Scientist: The target is a DUF1059 domain-containing protein from Chloroflexota.

Target sequence: MVQMEHVLNGPNQYDGAVTYYPKFRRGDAMAKTYACRDVGADCDWKTSGATVDEVMATVGEHAAQVHPTIELTPELMATVRSVIKDE

Starting minibinder: SRSERMLRSYIRWLRRLVRQDPEDAAFYTLVYMRIIRLVAERAGGRADARRVLRELLALYRFVEENGLEEYFSEEELREFRAAIARYRRLA

Predicted starting complex, target first:
Amino acid sequence: MVQMEHVLNGPNQYDGAVTYYPKFRRGDAMAKTYACRDVGADCDWKTSGATVDEVMATVGEHAAQVHPTIELTPELMATVRSVIKDE
Amino acid sequence: SRSERMLRSYIRWLRRLVRQDPEDAAFYTLVYMRIIRLVAERAGGRADARRVLRELLALYRFVEENGLEEYFSEEELREFRAAIARYRRLA
Repeated sequence: MVQMEHVLNGPNQYDGAVTYYPKFRRGDAMAKTYACRDVGADCDWKTSGATVDEVMATVGEHAAQVHPTIELTPELMATVRSVIKDE
Repeated sequence: SRSERMLRSYIRWLRRLVRQDPEDAAFYTLVYMRIIRLVAERAGGRADARRVLRELLALYRFVEENGLEEYFSEEELREFRAAIARYRRLA
């Protein structure tokens, strides 16, 4: 939902585009990966997991421990979601 | 506490999101429950079990109040309930 512009465009169909906003529990045959550098942090940490929601939880825990001044906001979580890759 | 303030802010956002996209609200609720659990597990015996329990219960109450159970698998609901049960024992 939250992008750079927080544009609620009333998307007509988002579930038809497999890669845009997939049901996160489908198509997870490939590893999902995250790197802190992809959100602009000066941090070498990376993680991977079977599903997007698993990776996001691990990222949130990492931020809570290693980046204690960062607030876990919905906007941050949406940004994290947007940079998770299939590998 | 800081974690409780962050949770209140997160739930406030979830209340707005659930009106537009309840499946997505359920997704972000599950993610936050897992964050709470992982942080507490890493703290081990240092975790404030009563606070962790309150936070998990607040999220689970949000699920119940908004009828979001249908967006969770049975395994995910068991995971949520197991986290609550664990911190009830430790609290």

All structures and binding outcomes here are computed, not measured.

The first step is D24→Q/Y32→D, in the binder's second helix. D24 forms a salt bridge with the target's R81, and Y32 grazes its L72. What is the expected effect on binding?

Colleague: It is expected to diminish binding greatly, and no reliable pose emerges. Removing a charge pair or putting a carboxylate beside a leucine could each hurt, but this step can't separate them. The starting design remains the baseline.

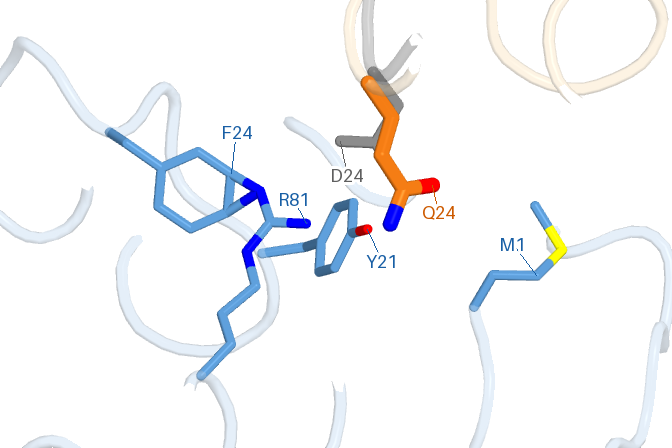
D24→Q near target R81, with the old side chain gray, the new one orange and target residues blue. These views use one predicted model apiece and draw its polar contacts as dashes; the description keeps to bonds found in a majority of the models.

Scientist: Binder I35, in the second helix, rests on target A57 and G60. Does I35→L gain or lose affinity?

Colleague: It loses a great deal of predicted affinity. The leucine lies against G60 and E61, the binder shifts, and both this position and binder R34 lose touch with A57. Such small target residues probably make a shallow surface where side-chain shape matters. Isoleucine stays.

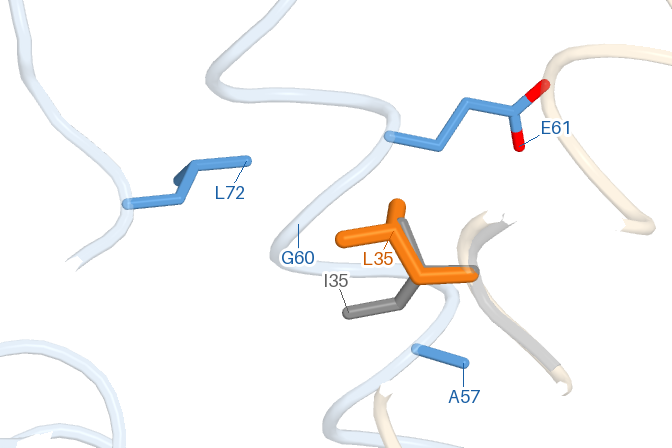
I35→L with target A57, G60, E61 and L72.

Scientist: I'm thinking about Y28→T/V39→L in that helix. Y28 lies against target M77 and R81, hydrogen-bonding to the latter, and V39 touches target E61. Worth it?

Colleague: Probably not; binding is predicted to fall sharply, with no dependable pose. Threonine may be too short to replace the ring, though the larger leucine could also be responsible. Neither is kept.

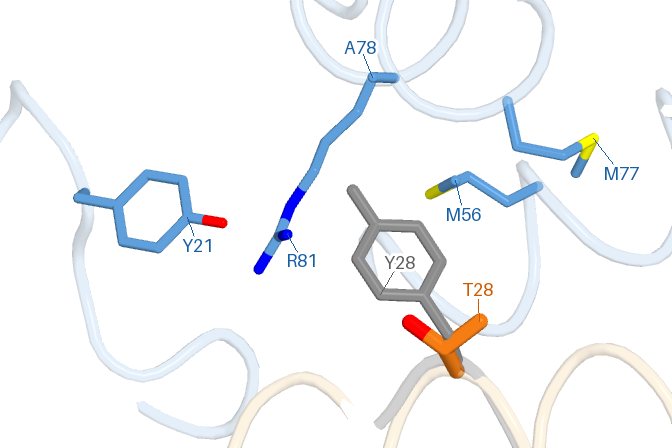
Y28→T with target M56, M77, A78 and R81.

Scientist: Any binding penalty from W13→Q/L38→R? W13, in the binder's first helix, sits on target P74, and L38, in the second, on target A57 and E61.

Colleague: None; it's a large predicted bonus, and this becomes the baseline. Q13 touches T73 and P74, while R38 keeps the leucine's contacts and hydrogen-bonds to target T58. The first helix also engages further, with S9 bonding to target E71, Y10 reaching L72 and L14 meeting P74. Arginine plausibly suits this acidic stretch, but the two changes share the credit.

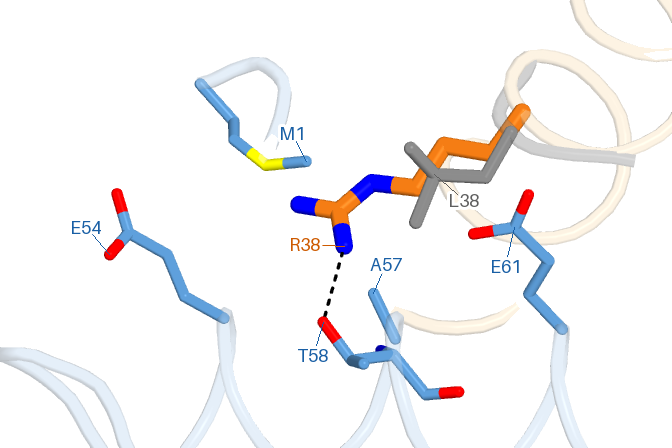
L38→R with target E54, A57, T58 and E61.

Scientist: With binder R38 now against target A57 and E61 and bonded to T58, is R38→W a gain, a loss or no change?

Colleague: A large predicted loss. Tryptophan touches A57 and T58 but gives up the hydrogen bond and E61. The site seems to prefer a flexible, positive side chain to a bulky ring, so R38 stays.

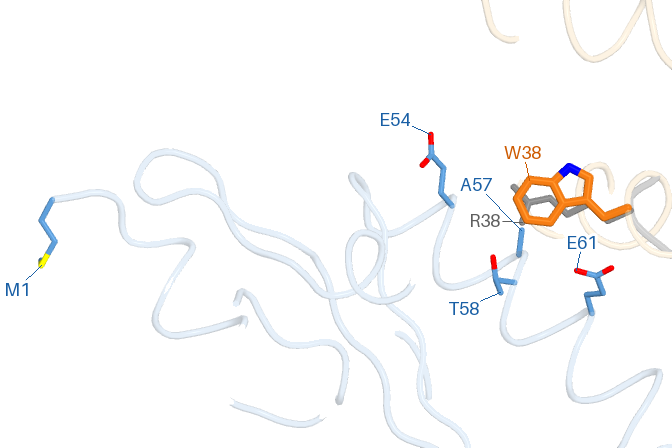
R38→W with target A57, T58 and E61.

Scientist: Next is M6→Q/Y10→F/Q13→W/R38→L. In the first helix, M6 touches target E71, Y10 covers L72, T73 and P74, and Q13 meets T73 and P74. R38 still holds A57, T58 and E61. What effect is expected?

Colleague: Weaker binding is expected, so the baseline holds. Q6 makes no lasting contact, F10 lies on P74 and M77, W13 keeps only P74, and L38 lacks the T58 bond. Undoing the earlier successful pair may explain it, but no single change can be blamed.

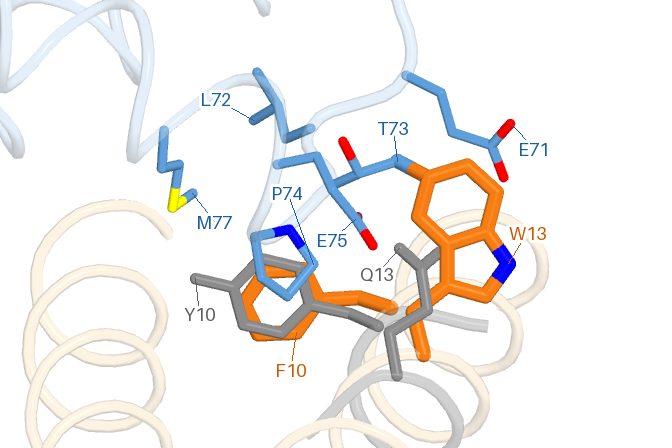
Y10→F and Q13→W with target L72, T73, P74 and M77.

Scientist: Does Y10→A/I35→F gain or lose affinity? Y10 spans target L72 to P74, and in this baseline I35 touches target L72 as well as A57 and G60.

Colleague: It is predicted to lose heavily, with no trustworthy pose. Alanine removes a broad packing surface, while phenylalanine may crowd the target's helix. Either could be enough, and both are dropped.

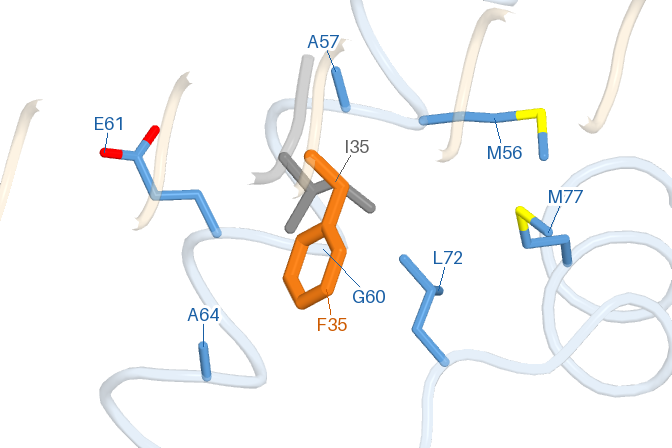
I35→F with target A57, G60 and L72.

Scientist: What about Q13→L, where the binder's glutamine rests on target T73 and P74? Worth it?

Colleague: Not for binding; little change is expected. Leucine touches the same residues, which suggests that modest packing matters more here than the amide does. The baseline keeps Q13.

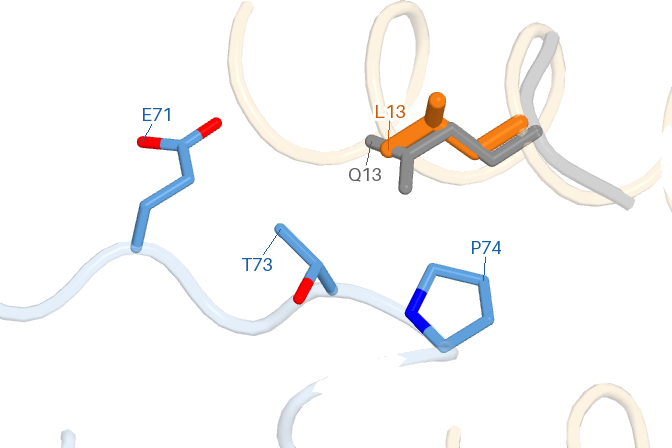
Q13→L with target T73 and P74.

Scientist: Any penalty from Y10→H/Y32→F? Both binder tyrosines touch target L72, and Y10 also covers T73 and P74.

Colleague: Yes, a predicted penalty, so neither is kept. H10 touches T73 and P74 and bonds to E71, while F32 moves to P74 and M77. Binder R34 and R38 gain salt bridges to target E54, but hydrogen bonds from binder R2, S9 and Y28 disappear. The contacts are too mixed to show a clear cause.

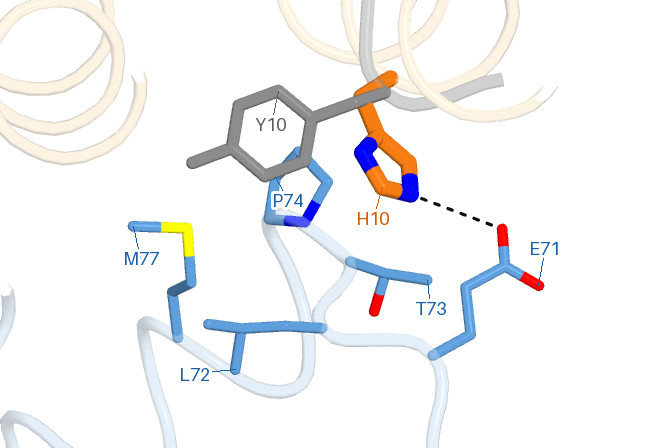
Y10→H with target E71, L72, T73 and P74.

Scientist: Binder R42, late in the second helix, pairs with target E61 and leans on Q65. Gain, loss or no change from R42→K?

Colleague: Essentially no change is predicted. Lysine gives up the salt bridge but stays against Q65 and hydrogen-bonds to it, perhaps an even trade. R42 remains.

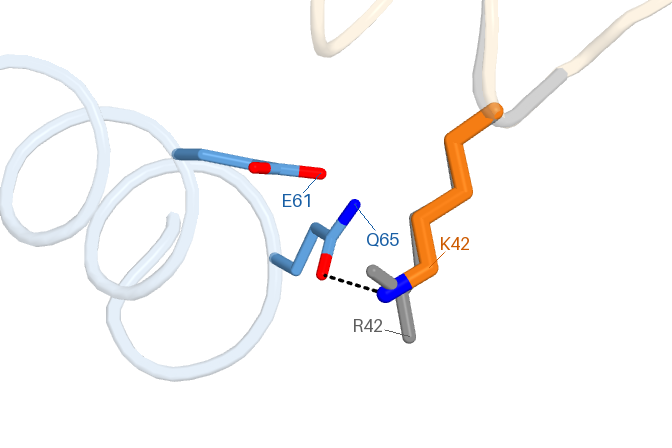
R42→K with target E61 and Q65.

Scientist: Now D24→W/Y28→Q/I35→W/V39→Y, all in the second helix. D24 and Y28 bond to target R81, and Y28 also lies on M56, M77 and A78. I35 touches A57, G60 and L72, and V39 touches E61. What is the expected effect?

Colleague: Binding is expected to drop steeply, and no credible pose is found. Large rings at 35 and 39 may hold the helices apart, while Q28 gives up aromatic packing. The causes can't be untangled, and the baseline stands.

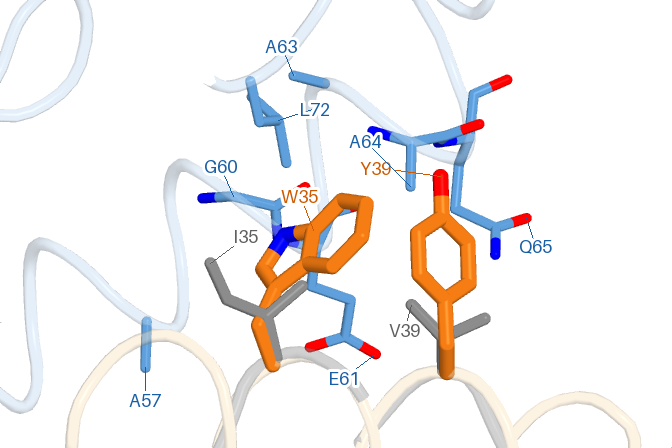
I35→W and V39→Y with target A57, G60, E61 and A64.

Scientist: Does Y10→R/Y28→P/L30→F/R38→L gain or lose affinity? Y10 covers target L72 to P74, Y28 sits among M56, M77, A78 and R81, and R38 holds A57, T58 and E61. L30, in the second helix, has no consistent target contact.

Colleague: It loses much of its predicted affinity and has no reliable pose. Proline could disrupt the second helix, and the Y10 ring and R38 charge vanish too. None of these changes is carried forward.

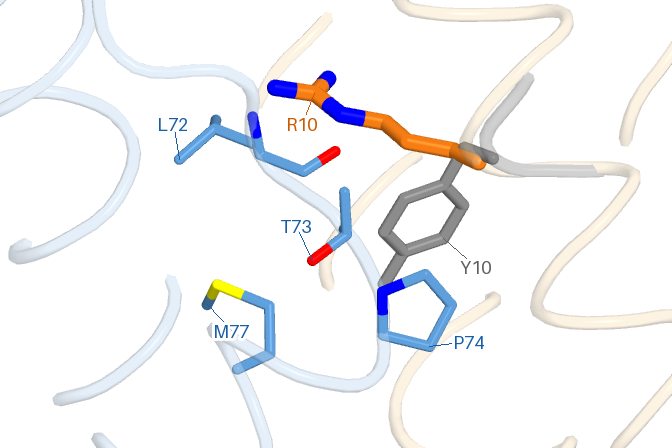
Y10→R with target L72, T73, P74 and M77.

Scientist: I'm thinking about Y10→F alone, again replacing the tyrosine on target L72, T73 and P74. Worth it?

Colleague: Probably, yes. A gain in binding is predicted, making this the baseline. F10 touches T73, P74 and M77. Binder V31 and Y32 also reach M77, and Y28 reaches P74, although the hydrogen bonds from R2 to target P68 and from Y28 to target R81 are lost. Removing the hydroxyl likely lets a nonpolar cluster close around M77. This change was also in an earlier losing set, whose other changes apparently masked it.

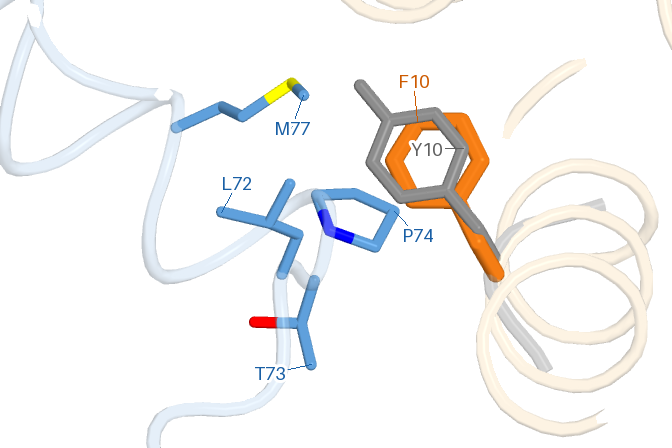
Y10→F with target L72, T73, P74 and M77.

Scientist: Any penalty from S9→A/F10→Y/Q13→W/L30→R? Binder S9 hydrogen-bonds to target E71, F10 touches T73, P74 and M77, Q13 touches T73 and P74, and L30 only brushes D53.

Colleague: Yes, a large predicted penalty, so the baseline stays. A9 loses its contact, Y10 just skims L72 and M77, and W13 keeps only P74. Binder L14 and Y28 also leave P74. R30 gains a salt bridge with D53, but that apparently cannot offset the looser packing around the proline.

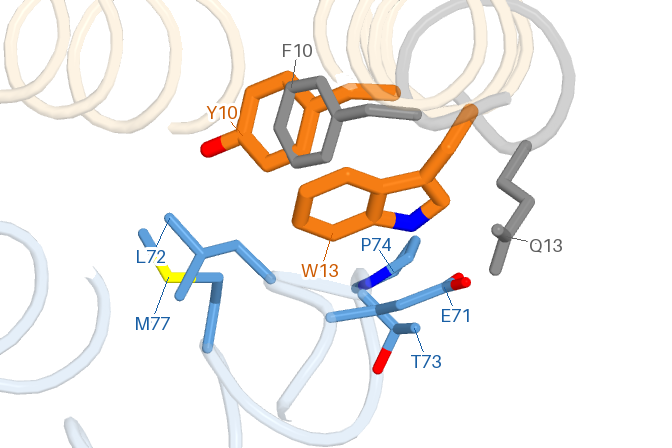
F10→Y and Q13→W with target T73, P74 and M77.

Scientist: Gain, loss or no change from M6→R/L30→F/M33→A/E41→R? M6 rests on target E71 and L30 brushes D53. M33 and E41, in the second helix, make no lasting target contact.

Colleague: A predicted gain, and the whole set enters the baseline. R6 keeps E71 and hydrogen-bonds to the backbone of target P68. F30 still only brushes D53, and A33 and R41 stay clear. Binder R34 and R38 lose salt bridges to target E54, and V39 eases off E61. The new bond may help, as may added positive charge near an acidic surface, but no change is isolated.

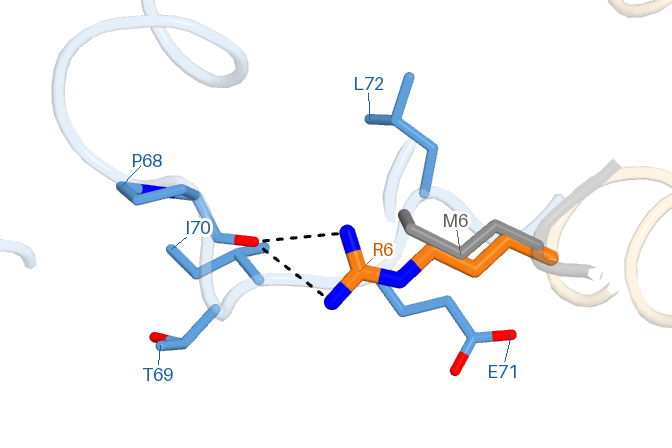
M6→R with target P68, T69, I70 and E71.

Scientist: What is the expected effect of I35→R, with the binder's isoleucine on target A57 and G60?

Colleague: It is expected to diminish binding. Arginine bonds to the G60 backbone and touches G60 and L72, but leaves A57. As with leucine, losing the snug fit over A57 may be the cost. I35 stays.

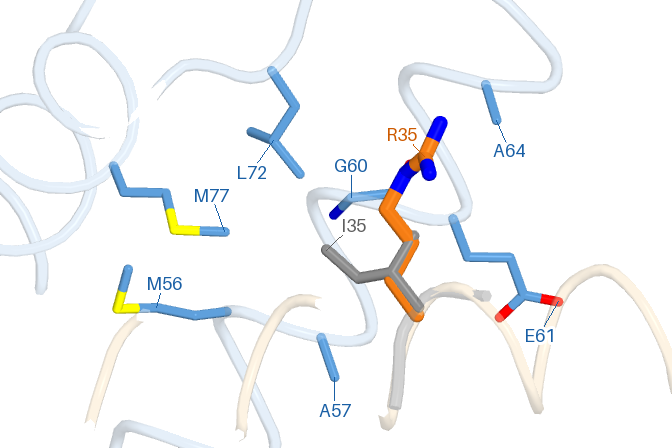
I35→R with target A57, G60 and L72.

Scientist: Binder D24 still forms its salt bridge with target R81. Does D24→L gain or lose affinity?

Colleague: Neither; predicted affinity is about the same, and D24 is retained. Leucine finds no steady partner and the pose shifts. The bridge therefore looks dispensable, which casts suspicion on Y32→D in the first step, though that change never appears alone.

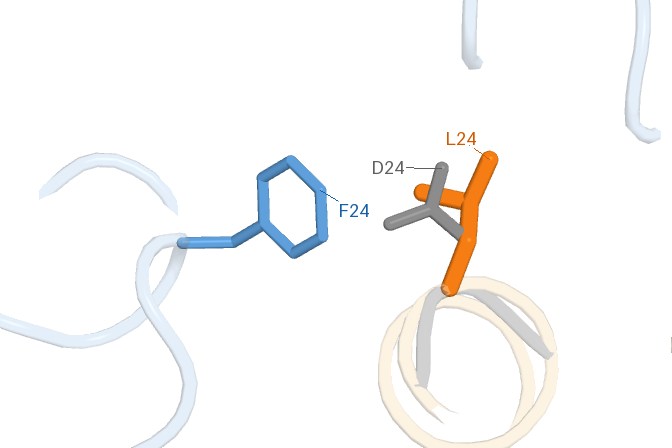
D24→L near target F24.

Scientist: And Q13→Y/V39→I? Q13 rests on target T73 and P74, while V39 now only skirts target E61 and A64. Worth it?

Colleague: Probably not; binding is predicted to fall sharply. Y13 keeps the same partners, I39 touches E61, and binder Y32 loses target M77. These contacts don't explain so large a drop, though extra bulk at either position might. The baseline stands.

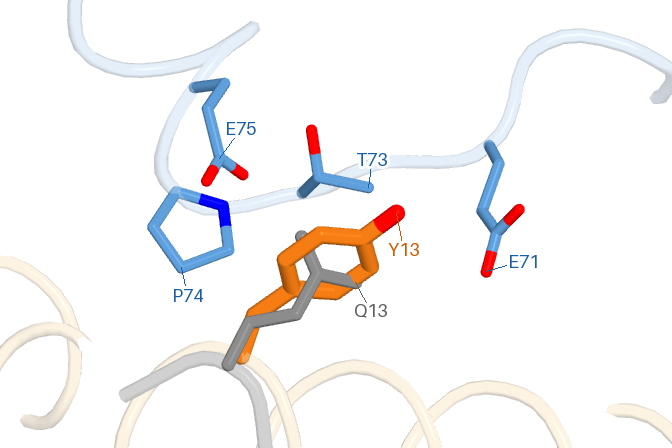
Q13→Y with target E71, T73 and P74.

Scientist: Which design comes out best overall?

Colleague: The one carrying M6→R/Y10→F/W13→Q/L30→F/M33→A/L38→R/E41→R. It is predicted to bind far better than the start, with a confidently modelled interface.

Final sequence: SRSERRLRSFIRQLRRLVRQDPEDAAFYTFVYARIIRRVARRAGGRADARRVLRELLALYRFVEENGLEEYFSEEELREFRAAIARYRRLA

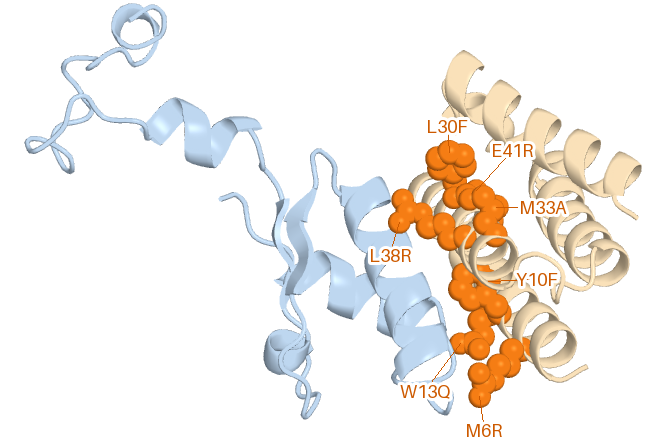
The final complex, with the target pale blue, the binder pale orange and side chains that differ from the start as orange spheres.

Scientist: So what does this target want from a binder?

Colleague: The predictions favor nonpolar packing around target P74 and M77, supplied by binder F10, L14, Y28, V31 and Y32, with F27 nearby on M56. Phenylalanine does better than tyrosine at 10, and either glutamine or leucine serves at 13. Over target A57 and G60, isoleucine at 35 beats both leucine and arginine.

Around that core, they favor positive side chains facing the acidic helix: R34 at target D53, R38 at T58 and E61, and arginine or lysine at 42. Binder R6 and S9 add hydrogen bonds to the loop carrying target P68 and E71, though their separate value is unknown.

They disfavor tryptophan at 38. On weaker evidence from combined changes, they also argue against large rings at 13 and 35, anything bigger than valine at 39, and giving up the rings at 10, 28 or 32. An extra salt bridge does not appear to make up for disturbed packing.